Engineer: The target is an ester cyclase from unclassified Chloroflexota, possibly a single domain of it: MTITENKTLVRRYFEEAFYNPEICDQIFAPQIPWHTINRAIHPNFISTPQDEKAAFARHQTLWGGWSEAIDEMIAEGDRVMVRWSFNGSHQGEYLGIPPTHKPVSFAGIYIFRIQDGRIAEVWNLWDQLGEWQQLGILPDTGELLTQAKVRVVNSISSSED

The starting minibinder is: PPFGNPAAYKLQEGIAGVLRLLLKAEGDGPNTKKVKDKIQAIIDTLEDVVDDIEDEEYRELIKELIELLKKRKEKNTAEVRRQLRDVIFRILFI

A model of the two together, with the target as the first chain:
């Protein structure tokens, strides 16, 4: 496939799949090694078109105003890289977090490997710290630094019962 | 979207639950029924997926996390909270 054809395929993932998850059967290989490059709280898994359809269907209930924009797309050989940004309103339960109804935004990079006209392997890295701070899973960066300093001081001061 | 694989999603839900437990003020307070129910839900989520984790080192850390959560559900001591913090940070930096 050409670089142009590979870019067109990847554009369908960003522009169509959320609204029409059934295209996952057309754009994905039957098994897709999916590498979350974020720190090891995201072990790698094998995904499938069915997994991706279910994930998009779930995300339709989680977000108002879903937007996953392509900020930059470059390609070489069988690889396509996308710098992307997400914007949405948190309206459903996500990762055990009740809806906050607040805007959530973050950015990341995908790398896609294309084989036989389908996405066959994925690498993803995104601002999970920012995502989780906005969702209330983690405190803001200043608060995190303060908590880390307290923990270091307590471990030096010998612990106590 | 992240976590298309159902096991990956549940793993992240469980880790997020632990972090909220440790980092919010109620995590230091009394062990109410509401807090115990939240801890049990985290345990159930992690137990559902722990055996699906391929990486042995990561899987063993999640097993250790589960056992510490069981202790935390029974009694909220400073030592158990410290042990939970240590394990969750090892998970984050493995």

Analyst: Every structure here, and every gain, loss or neutral effect, is a computational estimate rather than a measurement.

Engineer: Is L11K's position a useful place to begin? Taken together, is L11->K + L19->F favourable or unfavourable for binding?

Analyst: Strongly unfavourable in the prediction, so the starting design remains the parent. Both replacements sit in the binder's first helix. K11 still meets the target's P43, but brings charge to a nonpolar contact. Binder L19 lies against the target's W132, I137 and L138, whereas F19 keeps only L138, perhaps because the rigid ring fits poorly. Either replacement could be responsible.

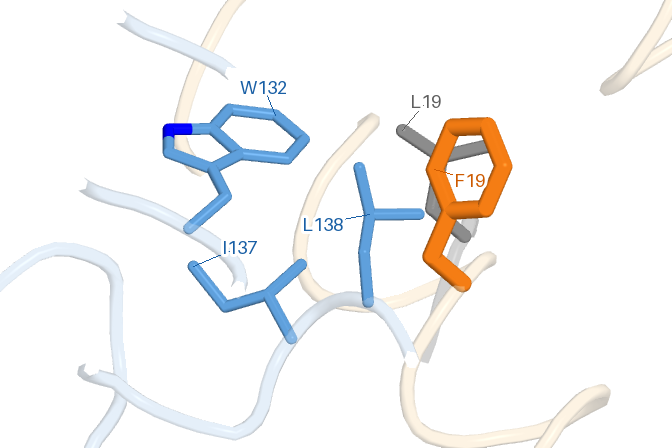
L19->F beside target W132, I137 and L138, with the old side chain gray, the new one orange and target residues blue. In every panel, a dashed line is a polar contact in that particular model; the description keeps to bonds found in a majority of the models.

Engineer: Is L19->M + R20->K tolerated without loss of affinity?

Analyst: Yes, predicted affinity is about the same, and the parent stays. The binder's flexible M19 retains target W132 and L138. Binder R20 rests on the target's I97 and I137, which K20 only grazes. Both replacements preserve the side chain's general character, which may explain the tolerance.

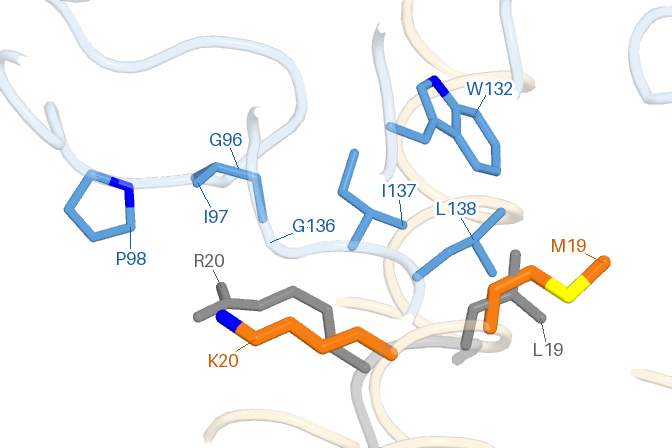
L19->M + R20->K near target I97, W132, I137 and L138.

Engineer: Does the N5->L + Y9->I variant gain or lose affinity?

Analyst: It is predicted to lose affinity and is dropped. N5, in the binder's opening loop, hydrogen-bonds to the backbone of target I46, and Y9, in the first helix, to that of target L95. Neither new side chain can make such a bond. L5 keeps its contact with target F45, but I9 loses target Y94 and only brushes R58 and L95.

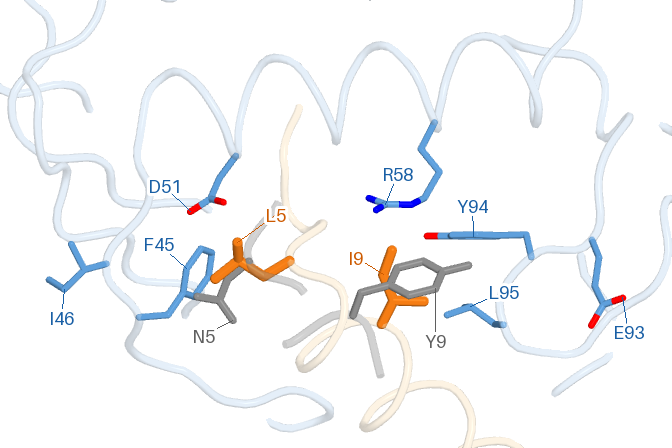
N5->L + Y9->I with target F45, I46, R58, Y94 and L95.

Engineer: Would P2->K + R20->Y help or hurt binding?

Analyst: Neither; it looks neutral in the model, so the parent is unchanged. Binder position 2 leaves target W126 for A55, F56 and H59, and gains hydrogen bonds to the target's Y13 and R58. Binder Y20 keeps target I97 and trades I137 for G96. The new bonds bring no evident net benefit.

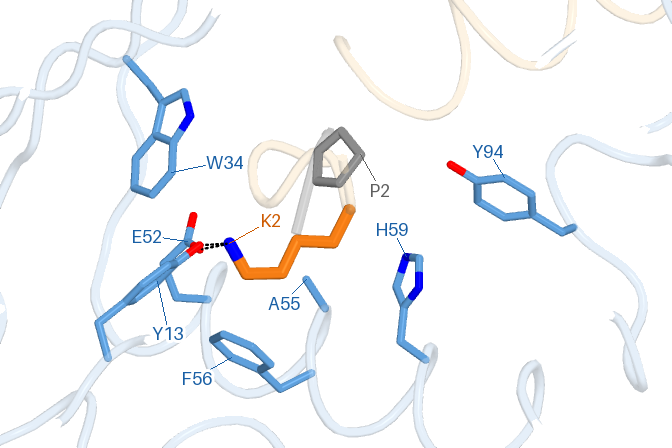
P2->K among target Y13, A55, F56 and H59.

Engineer: Can the binder take L23->F + K24->H without losing affinity?

Analyst: Yes, and predicted affinity even improves, making this the new parent. At the end of the binder's first helix, L23 touches only target P139, while F23 also reaches L138, L144 and Q147. In the following loop, binder K24 has no lasting contact, but H24 hydrogen-bonds to the backbone of target G136. Broader packing and the added bond could both contribute.

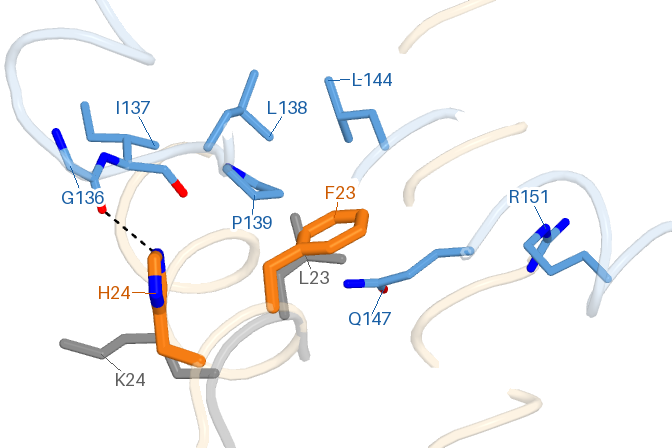
L23->F + K24->H against target G136, L138, P139, L144 and Q147.

Engineer: Does affinity rise or fall with E13->D + L92->Q?

Analyst: It falls in the prediction, and we keep the parent. Binder D13 no longer sits close to the like charge of target E93, but loses G96. Nearby, binder Y9 loses its hold on target Y94 and L95. In the binder's fourth helix, polar Q92 hardly reaches target A40, which L92 contacts. The lost packing may outweigh any relief from repulsion.

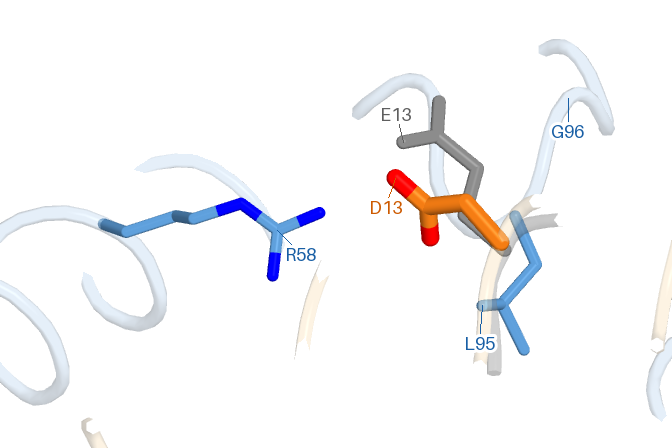
E13->D near target R58, L95 and G96.

Engineer: Is L19->M + I94->Y favourable for binding?

Analyst: It is computed to be neutral and isn't carried forward. Binder M19 meets target W132 and L138, just as the parent's leucine does. At the binder's tail, I94 skims target R39, while Y94 settles against target H42 without any apparent overall gain.

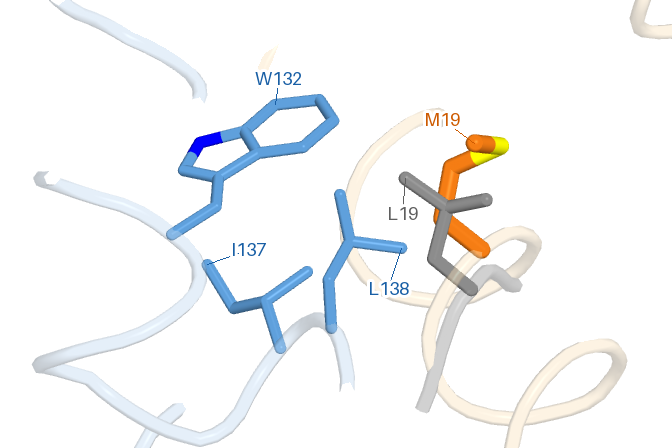
L19->M beside target W132, I137 and L138.

Engineer: Is P6->S + L11->P tolerated?

Analyst: No, the model has it losing affinity, so the parent stands. Binder S6 gives up only a faint contact with target D51. However, binder positions 7, 8 and 11 all lose target F45, and binder N5 loses its bond to target I46. Proline lacks a backbone amide hydrogen, so it may distort the helix at position 11, though this step doesn't isolate it.

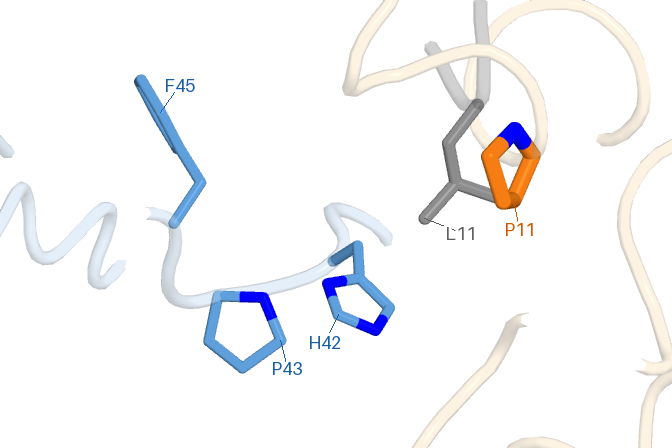
L11->P near target H42, P43 and F45.

Engineer: Tell me whether Q12->F + Y58->Q gains or loses affinity.

Analyst: It is expected to lose affinity and is set aside. Binder F12 keeps target W132 and exchanges I41 for H42. In the binder's third helix, position 58 moves from target P43 to I41. Binder L11 also loses target F45, and binder A16 loses target W132. New contacts appear too, so the contacts alone don't explain the decline.

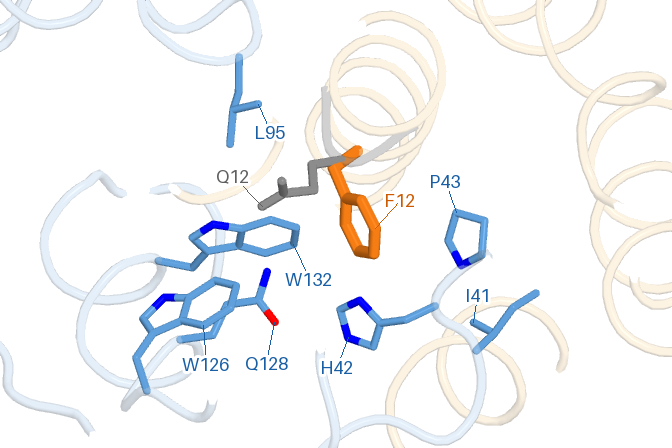
Q12->F among target I41, H42, Q128 and W132.

Engineer: Is G4->L + A8->Y favourable or unfavourable?

Analyst: Unfavourable, as modelled, and it is discarded. The backbone of binder G4 hydrogen-bonds to target E52, whereas L4 merely grazes target H42. Binder Y8 adds target P43 to its F45 contact, but binder A7 and L11 lose F45, and the N5 bond disappears. This stretch may have little room for extra bulk.

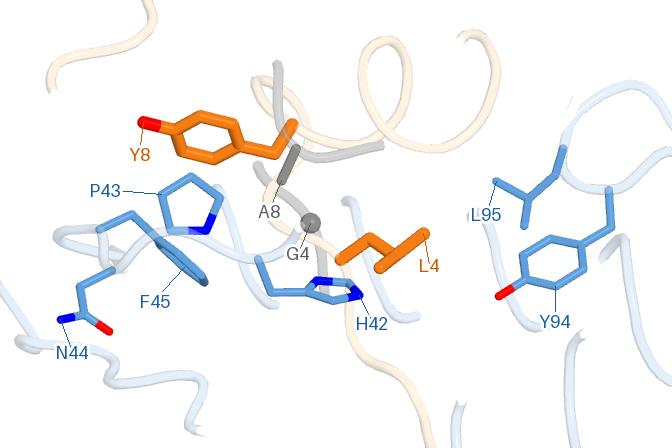
G4->L + A8->Y near target H42, P43 and F45, with the old binder overlaid on the new pose.

Engineer: Does affinity hold up under N5->Q + E13->N?

Analyst: No, the predicted loss is large, and the parent stays. Binder Q5 still touches target F45 but misses the I46 backbone, suggesting that length matters as well as the amide group. Binder N13 removes the like-charge pairing with target E93, yet loses G96. As with D13, binder Y9 also loses its bond to target L95.

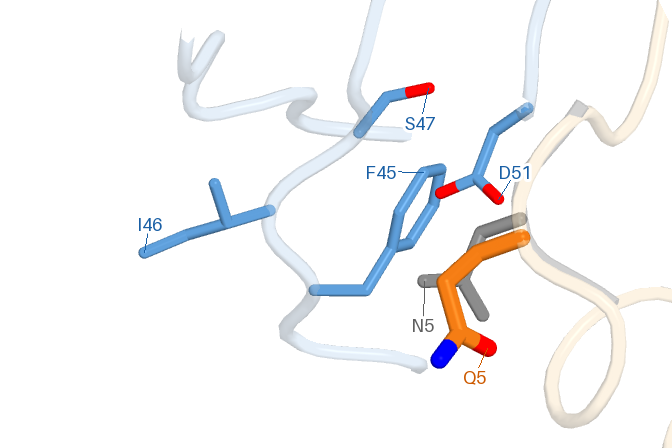
N5->Q beside target F45, I46, S47 and D51.

Engineer: Which way does affinity move with G4->K + N5->Y?

Analyst: Sharply down in the prediction, so neither is kept. Binder K4 touches target A55 in place of glycine's bond to E52. Binder Y5 abandons target F45 and I46 for a glancing contact with R58. Even the distant binder H24 loses its bond to target G136, so the disturbance seems to spread beyond the opening loop.

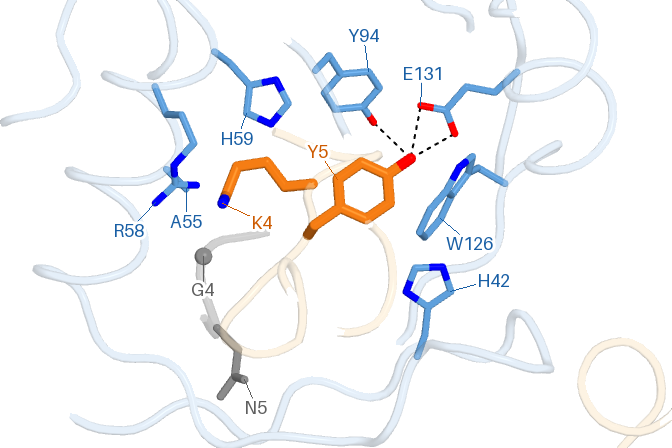
G4->K + N5->Y near target A55, R58 and H59, with the old binder overlaid on the new pose.

Engineer: Is P2->V + Y9->T good or bad for binding?

Analyst: It is predicted to be unfavourable, leaving the parent in place. In this parent, binder P2 contacts target A55, F56, H59 and W66; V2 keeps only H59 and adds F86. Binder T9 loses target Y94 and the bond to L95. Threonine has a hydroxyl, but probably lacks the reach to use it as tyrosine does.

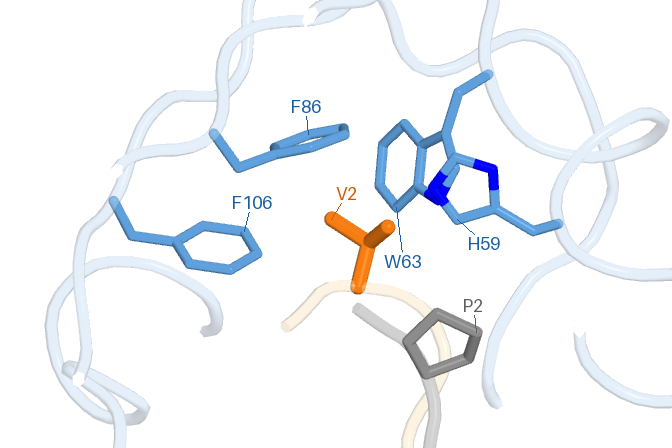
P2->V near target H59, W63 and F86, with the old binder overlaid on the new pose.

Engineer: Is L11->N + F93->E tolerated without a cost in affinity?

Analyst: No, computed affinity drops, and the pair is dropped with it. Binder N11 leaves target F45 and only skims I41 and H42; a small polar group is probably a poor partner for that aromatic ring. Binder position 93 loses its backbone hydrogen bond to target R39, though binder L92 picks one up. The new glutamate forms no salt bridge with that arginine.

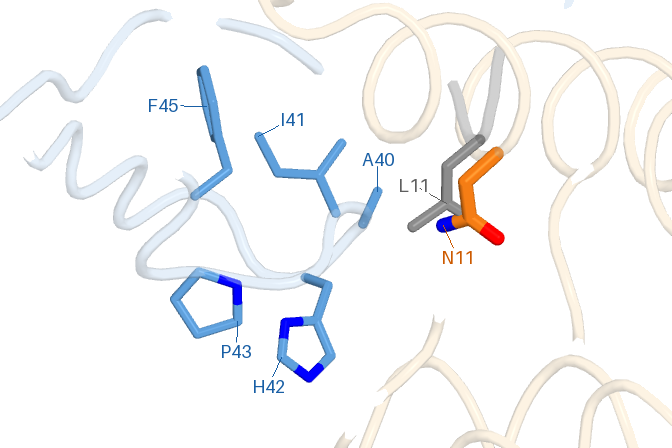
L11->N near target I41, H42, P43 and F45.

Engineer: Does the R20->G + Y58->F variant gain or lose affinity?

Analyst: It loses affinity in the model, and the parent is retained. Binder G20 gives up target I97 and scarcely meets I137, while binder F58 shifts from target P43 to H42. Glycine removes packing and tends to destabilize helices. That makes it a plausible cause, since lysine and tyrosine at position 20 appear in neutral steps.

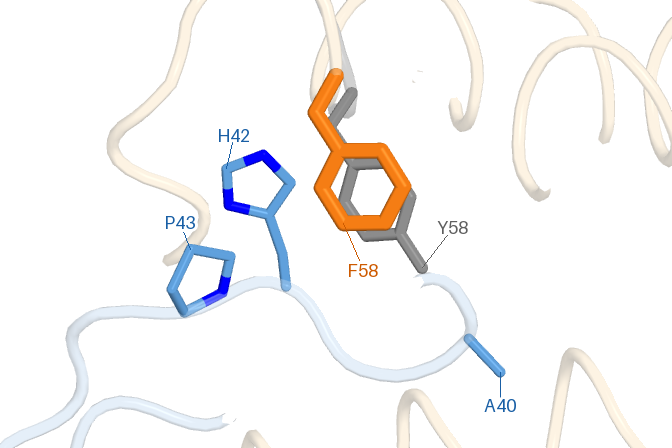
Y58->F beside target A40, H42 and P43.

Engineer: How does A16->G + L19->M affect binding?

Analyst: It is predicted to be very unfavourable and isn't adopted. The binder shifts its pose. Its A16 leaves target W132 and I137, and position 19 leaves W132 and L138, both ending up loosely beside target L95 and G96. Because M19 appears in neutral steps, suspicion falls on G16, which loses alanine's methyl group and helix preference.

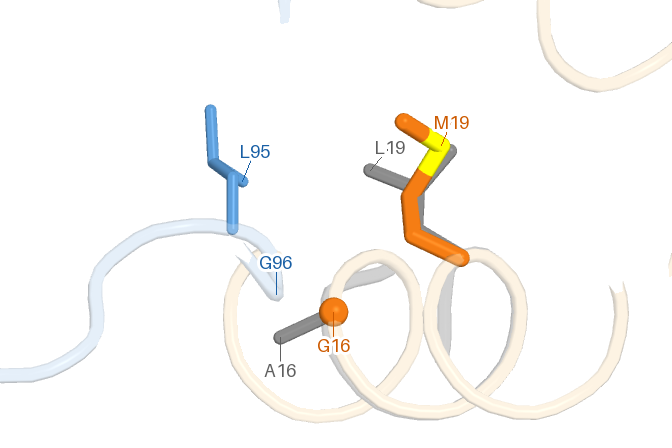
A16->G + L19->M near target L95 and G96, with the old binder overlaid on the new pose.

Engineer: Can the binder accept Y9->D + E13->W without losing affinity?

Analyst: No, predicted affinity falls steeply, so the parent stays. Binder D9 gains a salt bridge with target R58 but surrenders Y94 and L95. Binder W13 keeps target L95 and G96 and removes the like charge near E93. These electrostatic gains apparently cannot offset the losses, which include the tyrosine's packing and hydrogen bond.

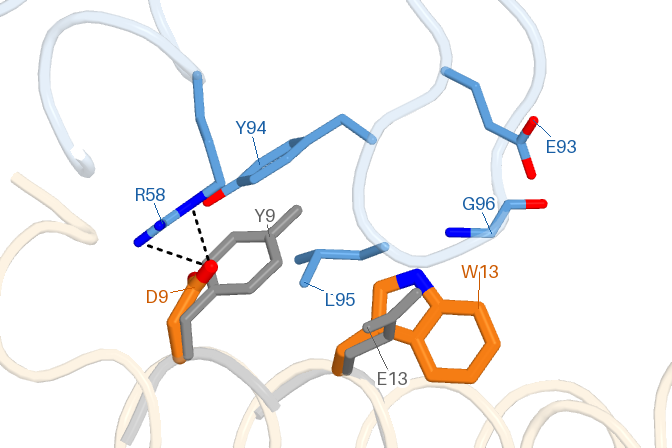
Y9->D + E13->W with target R58, E93, Y94, L95 and G96.

Engineer: Is affinity gained or lost with L19->A + Y58->F?

Analyst: It is gained in the prediction, and this becomes the parent. Binder A19 leaves target W132 and only lightly touches I137 and L138, while binder L92 now reaches W132. Binder F58 spreads from target P43 across I41 and H42 too. The smaller alanine may let the helices settle differently. F58 also appears in a losing step, alongside G20, so neither replacement earns the credit alone.

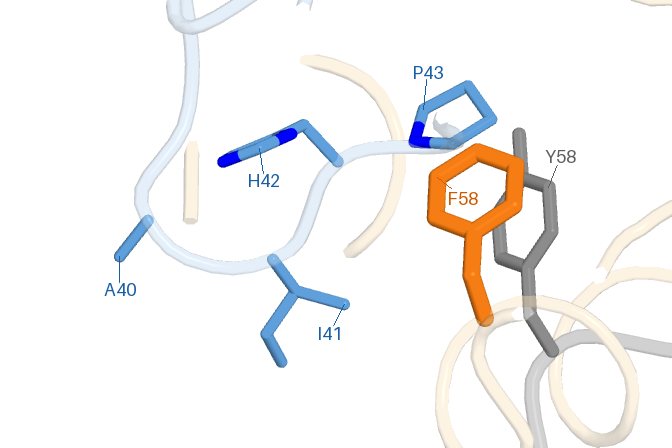
Y58->F against target A40, I41, H42 and P43.

Engineer: Which design is best overall?

Analyst: The one carrying L19->A + L23->F + K24->H + Y58->F. It has a confidently modelled interface and is predicted to bind far better than the start: PPFGNPAAYKLQEGIAGVARLLFHAEGDGPNTKKVKDKIQAIIDTLEDVVDDIEDEEFRELIKELIELLKKRKEKNTAEVRRQLRDVIFRILFI

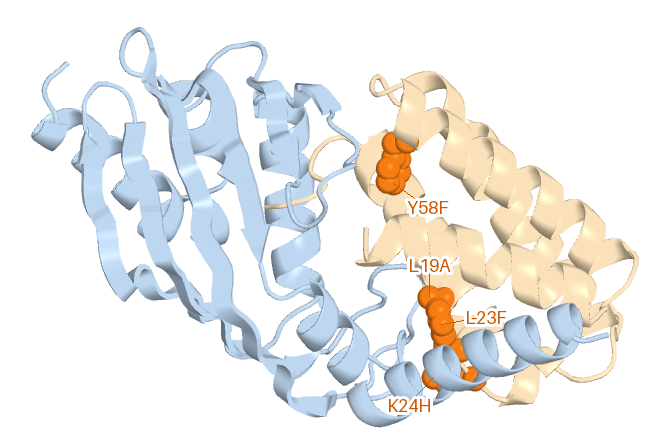
The final complex, with the target pale blue, the binder pale orange and side chains that differ from the start as orange spheres.

Engineer: What does this target want from a binder?

Analyst: The predictions favor a largely nonpolar helix face anchored by well-placed hydrogen bonds, though paired replacements make each assignment tentative. Binder N5 bonds to the backbone of target I46, and binder Y9 to that of L95 while packing against Y94. Every variant replacing either does worse. Small binder A8 and nonpolar L11 suit target F45, and binder A16 suits target W132 and I137.

Further along the binder, position 19 accepts alanine, leucine or methionine, while position 20 seems to need a long or large side chain against target I97. Binder F23 covers the target's L138, P139, L144 and Q147, with H24 bonding to the backbone around G136. Binder F58, paired with A19, suits target I41 through P43.

The predictions discourage glycine or proline substitutions within the first helix, bulk at binder positions 4 and 8, polar groups at 11, and giving up packing merely to improve a charge pairing.